# Fitting a minibinder to a DUF4911 protein

The starting design is a 92-residue minibinder that rests its second and third helices against a mostly helical face of its target, a DUF4911 domain-containing protein from Desulfonatronovibrionaceae.

Target sequence: MSFTPLFSRRVYVELERKDIALFKFLLESMDNLAYMSVVDKYRAVVQLVYAPGSEDDLDNFLAAAGREINLKVVYRGALKNEKNF

Starting binder: GVRVYVTMSRRKSRILRRLLRRLPGIRFRARRVSRGISIYFVITRRQFKLLARLIRRSGLMGRFINLFRAIAEAYAESPDGDADVYVNDPSD

Predicted structure:
Amino acid sequence: MSFTPLFSRRVYVELERKDIALFKFLLESMDNLAYMSVVDKYRAVVQLVYAPGSEDDLDNFLAAAGREINLKVVYRGALKNEKNF
Amino acid sequence: GVRVYVTMSRRKSRILRRLLRRLPGIRFRARRVSRGISIYFVITRRQFKLLARLIRRSGLMGRFINLFRAIAEAYAESPDGDADVYVNDPSD
Repeated sequence: MSFTPLFSRRVYVELERKDIALFKFLLESMDNLAYMSVVDKYRAVVQLVYAPGSEDDLDNFLAAAGREINLKVVYRGALKNEKNF
Repeated sequence: GVRVYVTMSRRKSRILRRLLRRLPGIRFRARRVSRGISIYFVITRRQFKLLARLIRRSGLMGRFINLFRAIAEAYAESPDGDADVYVNDPSD
């Protein structure tokens, strides 16, 4: 029992600009799944911050949304322990 | 709520009207026009959230993507929902 888990993870998703509002709306309809911030408005890259326990639900959401709008995961933040025991 | 004026094919309008009837508190009017059916409704943010769940569960989001994009943009620009949305969506 020597791990200090991260409290949040980040994934970065590239969208089309016309879909930012719709994607945000769809994400918000999934009660407490992730918090979205726009990190590059020109390229329509958004950051999703989520709890590690929600990763499967987030992946399912992204797969479903990807069937409806063009989206691409461009980066996933890895979980890191700042100190290992 | 957002005031939505959408014109679409007869077939697509039938689907949308069926779904709108499942939303609590929503009212709509439909009339035939030269290019299809014109549908008018006022939709609150909560009703829009419910409509999105119904359409996604039914596998129909792609068919209504332009309508959903327009309403979502309206709420992004006017969070209180005081906005008009006009959509001409002729494709099935």

Every structure and binding change here comes from a computational model assessing predicted interfaces, and none is measured.

On the binder's helix 2, F48, K49 and A52 gather around the target's F25. K49 also touches target S29, whose backbone takes a hydrogen bond from binder R53. On helix 3, M61 lies against target E68, I65 against target L22, and A72 against target A21 and L22. Binder R69 forms a salt bridge with target D19 while leaning on the target's similarly charged K18.

Each mutant is built from the best design so far, called the baseline, and compared with it.

## Where helices 2 and 3 meet the target

The first mutant, R56M on helix 2, leaves predicted binding essentially unchanged. The arginine only grazes target L26, F61, A64, A65 and E68, whereas methionine settles against L26, F61 and A64. A nonpolar chain suits those neighbours, but the closer contact brings no clear gain here, and the baseline keeps R56.

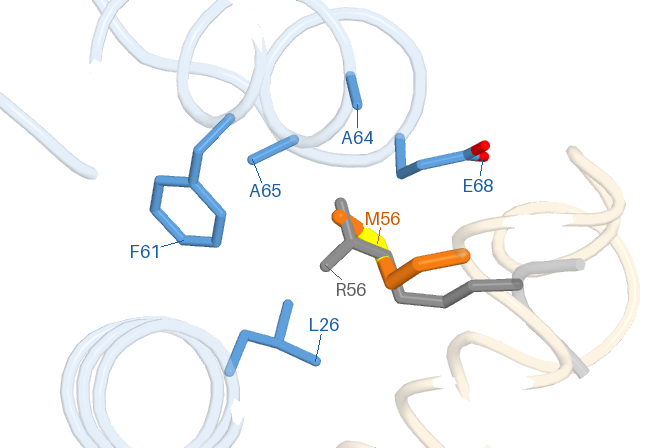
Binder R56M beside target L26, F61, A64, A65 and E68, with the old side chain gray, the new one orange and the target's residues blue. Throughout, dashed lines are the polar contacts of just the one model drawn; a bond that most other predictions lack is treated as absent in the text.

Pairing F48V on helix 2 with A72K on helix 3 is predicted to weaken binding greatly. In the baseline, F48 meets target F25 and A72 meets target A21 and L22, but the mutant cannot be placed reliably on the target. Losing an aromatic ring could hurt, as could pushing a long, charged chain into a nonpolar spot, and the pair does not separate these effects.

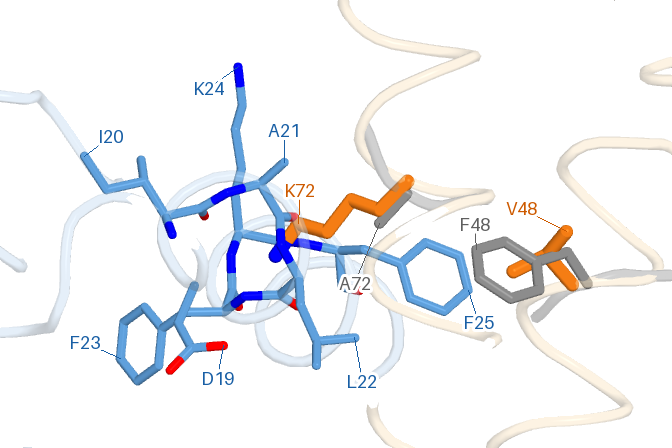
Binder F48V and A72K, overlaid on the baseline's pose, with the target stretch from D19 to F25.

F68Y and E73Y, both on helix 3, together come out far behind in the prediction. Beforehand, F68 just brushes target L22, and E73 is at the fringe of target K18 and A21. With the tyrosines, no dependable binding arrangement emerges. Such faint original contacts do not explain so large a loss.

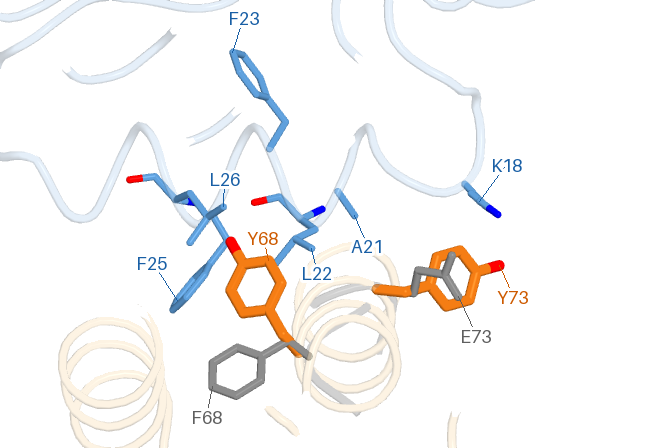
Binder F68Y and E73Y, superimposed on the baseline's pose, near target K18, A21, L22 and F25.

With I65P, predicted binding is sharply reduced. The isoleucine rests on target L22, while the proline mutant has no trustworthy position on the target. Proline lacks the backbone NH that a helix uses for hydrogen bonding, so it may distort helix 3 as well as remove a hydrophobic contact.

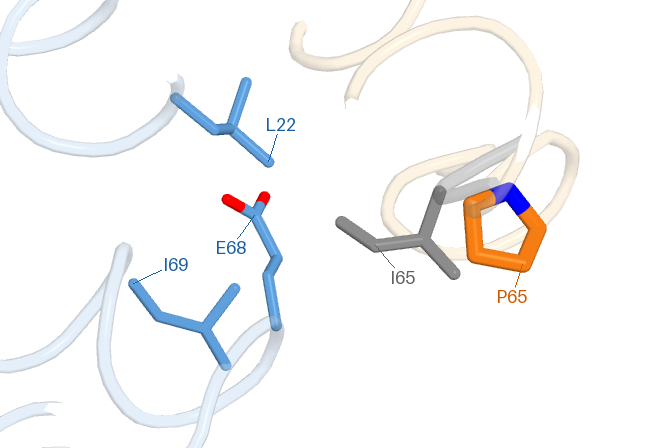
Binder I65P, laid onto the baseline's pose, with target L22, E68 and I69.

A72W is predicted to weaken binding severely. Alanine's methyl group sits against target A21 and L22, and with tryptophan there the model cannot settle on a bound arrangement. The likely problem is space, since even a hydrophobic ring is unhelpful if it holds the helices apart.

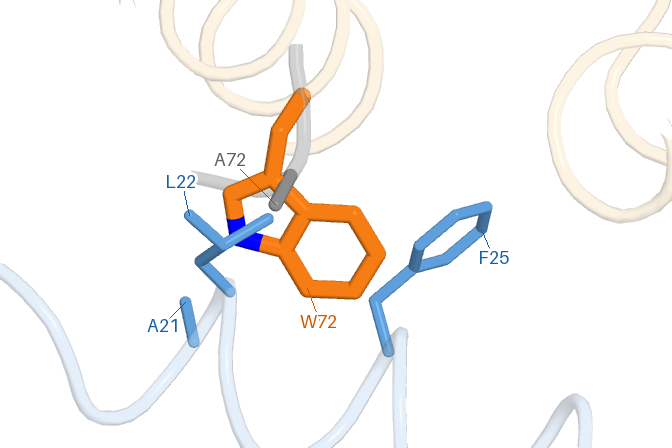
Binder A72W next to target A21, L22 and F25.

## Helix 2 and the target's E28 and S29

K49V is predicted to strengthen binding. The lysine lies against target F25 and S29, and the valine against F25 and E28. Nearby, binder R45 now touches F25 and forms a salt bridge with E28, although it also approaches the target's positive K24. Binder A52 loses its close contact with F25. A compact nonpolar residue may suit the aromatic ring while leaving R45 room to reach its partner. K49V joins the baseline.

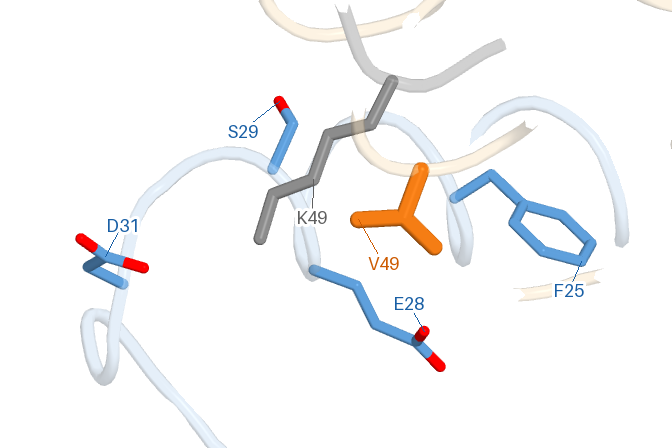
Binder K49V with target F25, E28, S29 and D31.

The combination of R45D and V49R falls far behind in the prediction. Aspartate at 45 makes no lasting contact, giving up both target F25 and the salt bridge to target E28. Arginine at 49 still touches F25 but no longer E28, and binder R56 loses contacts with target S29 and M30. Reversing the charge opposite E28 is a plausible cause, though either mutation could contribute.

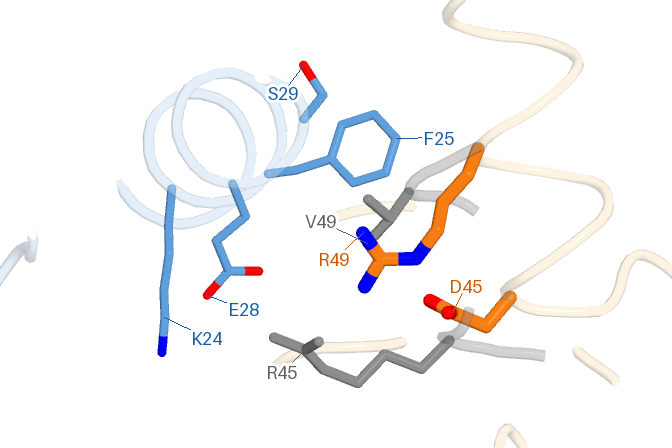
Binder R45D and V49R alongside target K24, F25, E28 and S29.

Predicted binding is reduced by R56V. In the current baseline, R56 hydrogen-bonds to target S29, including its backbone, and lies against target M30. Valine only skims these residues and target L26. Its side chain cannot make those hydrogen bonds and is probably too short to replace them with useful packing.

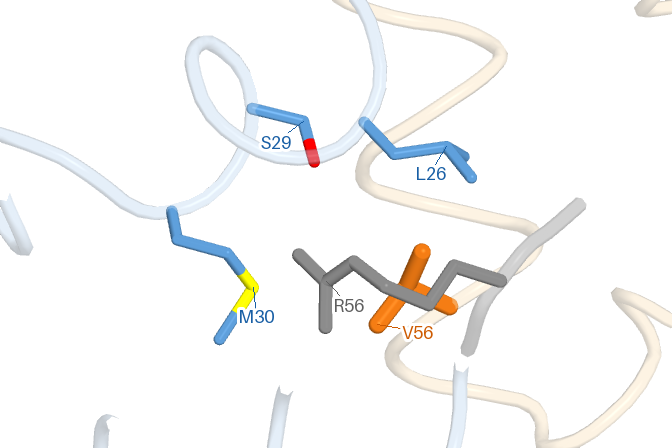
Binder R56V near target L26, S29 and M30.

## Around the target's L22, F25 and L26

M61H, on helix 3, is predicted to weaken binding substantially. Methionine spans target L26 and E68 in the baseline, while the histidine mutant's placement is uncertain. A rigid, polar ring seems a poor substitute for a flexible nonpolar chain beside a leucine.

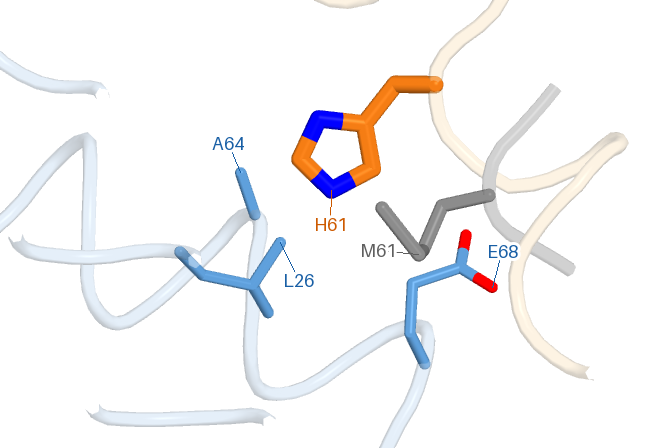
Binder M61H with target L26, A64 and E68.

Back on helix 2, F48Y brings a large reduction in predicted binding. Phenylalanine sits against target F25, and adding just a hydroxyl leaves the model without a convincing complex. That group may be crowded, or buried without a hydrogen-bond partner.

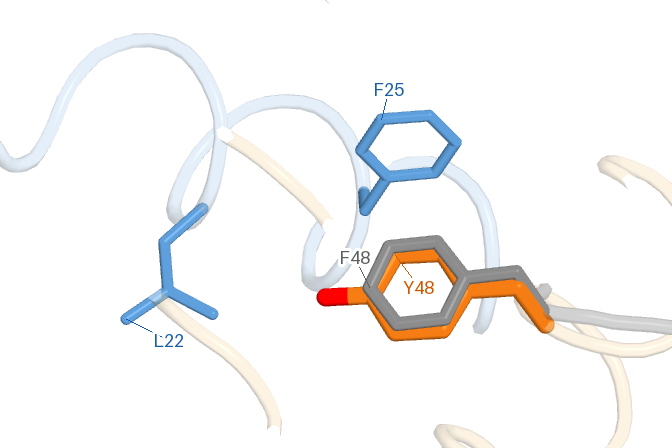
Binder F48Y beside target L22 and F25.

One helical turn along, A52L comes out ahead in the prediction. Alanine hardly reaches target F25 and S29, but leucine nestles against target L22, F25 and L26. Binder V49 also picks up contact with S29. The larger side chain appears to fill a hydrophobic gap, and A52L is carried forward with K49V.

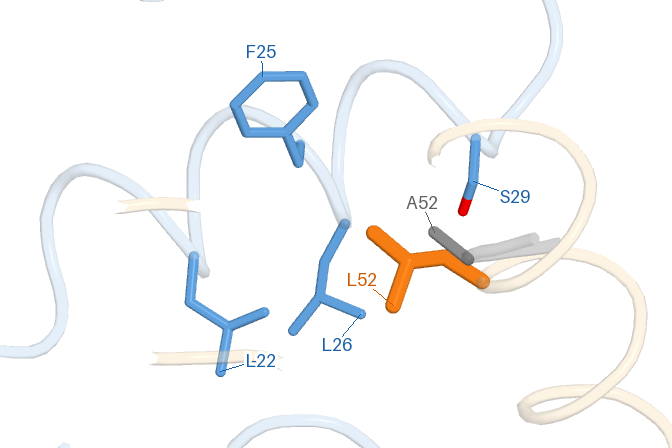
Binder A52L among target L22, F25, L26 and S29.

When R56M and M61L are made together, predicted binding is improved. Position 56 trades its hydrogen bonds to target S29 and its contact with target M30 for nonpolar contact with target L26 and F61. The binder's new L61 keeps the methionine's partners, target L26 and E68. That glutamate gains contact with binder I65 and loses a hydrogen bond to the backbone of binder G62.

The pair plausibly extends the hydrophobic patch around binder L52. R56M alone makes no clear difference in the starting design and M61L is not tested separately, so neither can take the credit. Both enter the baseline.

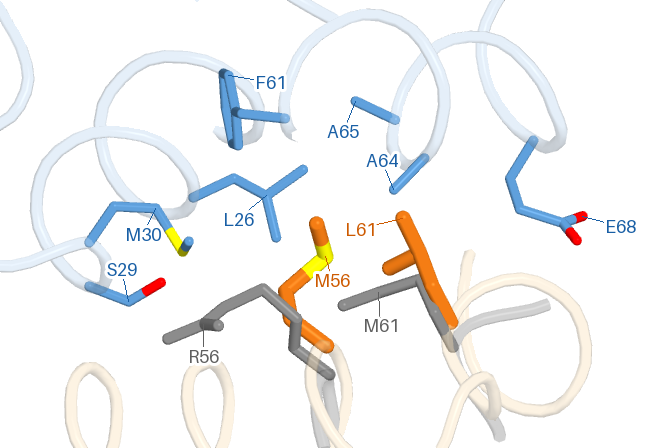
Binder R56M and M61L with target residues including L26, S29, M30, F61 and E68.

R45E with L52F is predicted to weaken binding by a wide margin. Glutamate at 45 still touches target F25 and finds a salt bridge with target K24, but it now faces target E28 with a like charge. Phenylalanine at 52 retains target L22, F25 and L26, while binder M56 loses target F61 and binder I65 loses target E68. Charge repulsion, an oversized ring or both may be responsible.

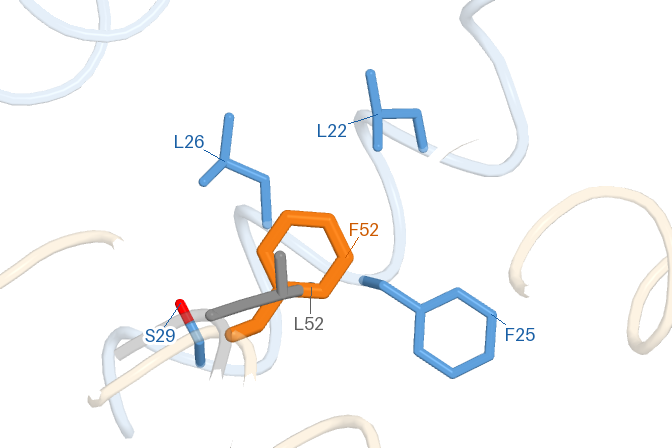
Binder L52F against target L22, F25, L26 and S29.

On helix 3, A72Q lands far behind in the prediction. Glutamine touches the same target residues as the baseline's alanine: A21, L22 and F25. The surroundings shift, however, with binder L52 losing L22, binder Y75 losing F25, and binder R69 moving its packing from target K18 to L22. As with tryptophan, the larger residue probably wedges open a close fit.

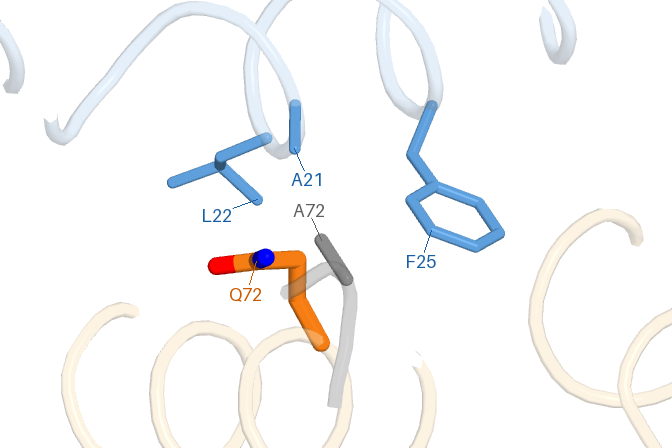
Binder A72Q facing target A21, L22 and F25.

Predicted binding drops steeply with L52Y. Leucine sits among target L22, F25 and L26, whereas the tyrosine mutant yields no reliable bound structure. A bulky ring with a polar tip is presumably hard to accommodate in this greasy space.

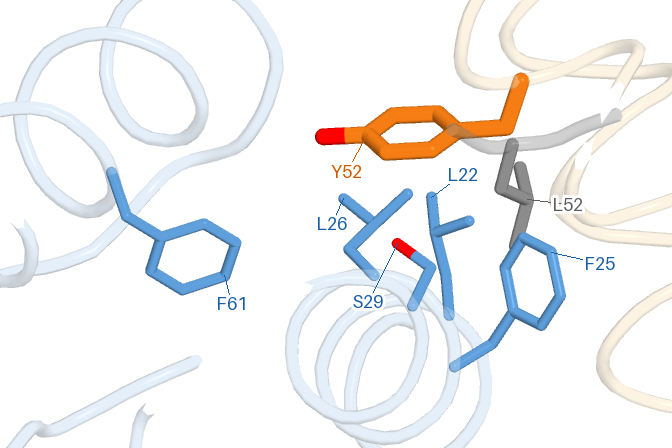
Binder L52Y with target L22, F25, L26, S29 and F61.

V49F comes out behind in the prediction. The ring keeps valine's contacts with target F25, E28 and S29, but the salt bridge from binder R45 to E28 disappears. Binder L52 also loses target L22, and binder L61 loses target L26. The extra bulk seems to shift the interface, and new contacts from binder M56 to target A64 and A65 do not compensate.

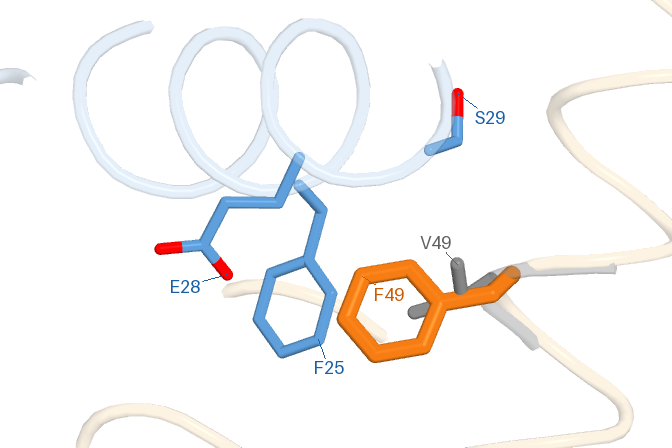
Binder V49F beside target F25, E28 and S29.

L52E is predicted to weaken binding greatly. Glutamate still touches target F25 and L26 and adds a hydrogen bond to the L26 backbone, but it loses target L22. Taking a carboxylate out of water and placing it among nonpolar side chains probably costs more than that bond returns.

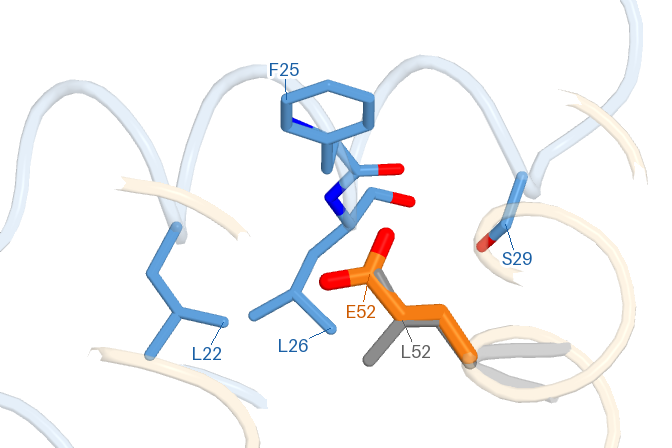
Binder L52E near target L22, F25, L26 and S29.

## The whole interface

The best design overall carries K49V, A52L, R56M and M61L. Its predicted binding is much improved over the start, and its interface is modelled with confidence.

Final binder: GVRVYVTMSRRKSRILRRLLRRLPGIRFRARRVSRGISIYFVITRRQFVLLLRLIMRSGLLGRFINLFRAIAEAYAESPDGDADVYVNDPSD

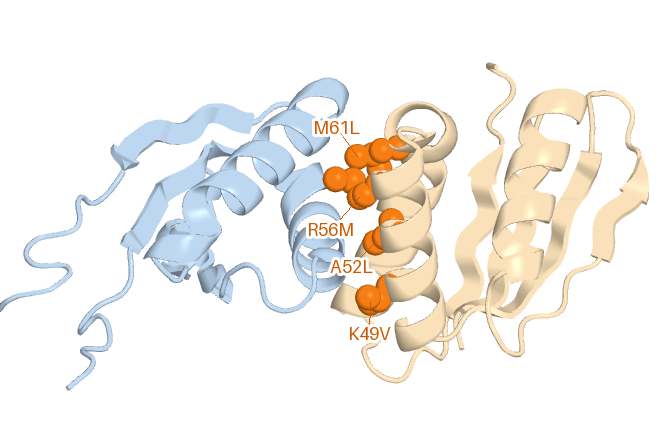
The final complex, with the target pale blue, the binder pale orange and the side chains that differ from the start shown as orange spheres.

The predictions favor a binder that covers the target's L22, F25 and L26 with nonpolar side chains of well-matched size. On helix 2, that means phenylalanine at 48, a compact valine at 49 and leucine at 52. Methionine at 56 and leucine at 61, favored as a pair, continue the cover toward the target's F61 and E68. Along helix 3, isoleucine at 65 meets target L22, a small alanine at 72 appears to allow close approach, and Y75 adds contact with target F25.

Around this core, the modelled binder uses arginines to meet the target's acidic residues: R45 pairs with target E28, R53 with target D31, and R69 with target D19. Their individual value is less certain, because R45 changes only in double mutants and the others are never mutated.

The predictions disfavor tyrosine at binder positions 48 and 52, glutamate at 52, histidine at 61 and proline at 65. They also argue against enlarging A72 or V49, shortening position 56 to valine and, more tentatively, placing an acid at 45. The preferred binder fills the hydrophobic patch without crowding it and keeps its charges at the rim.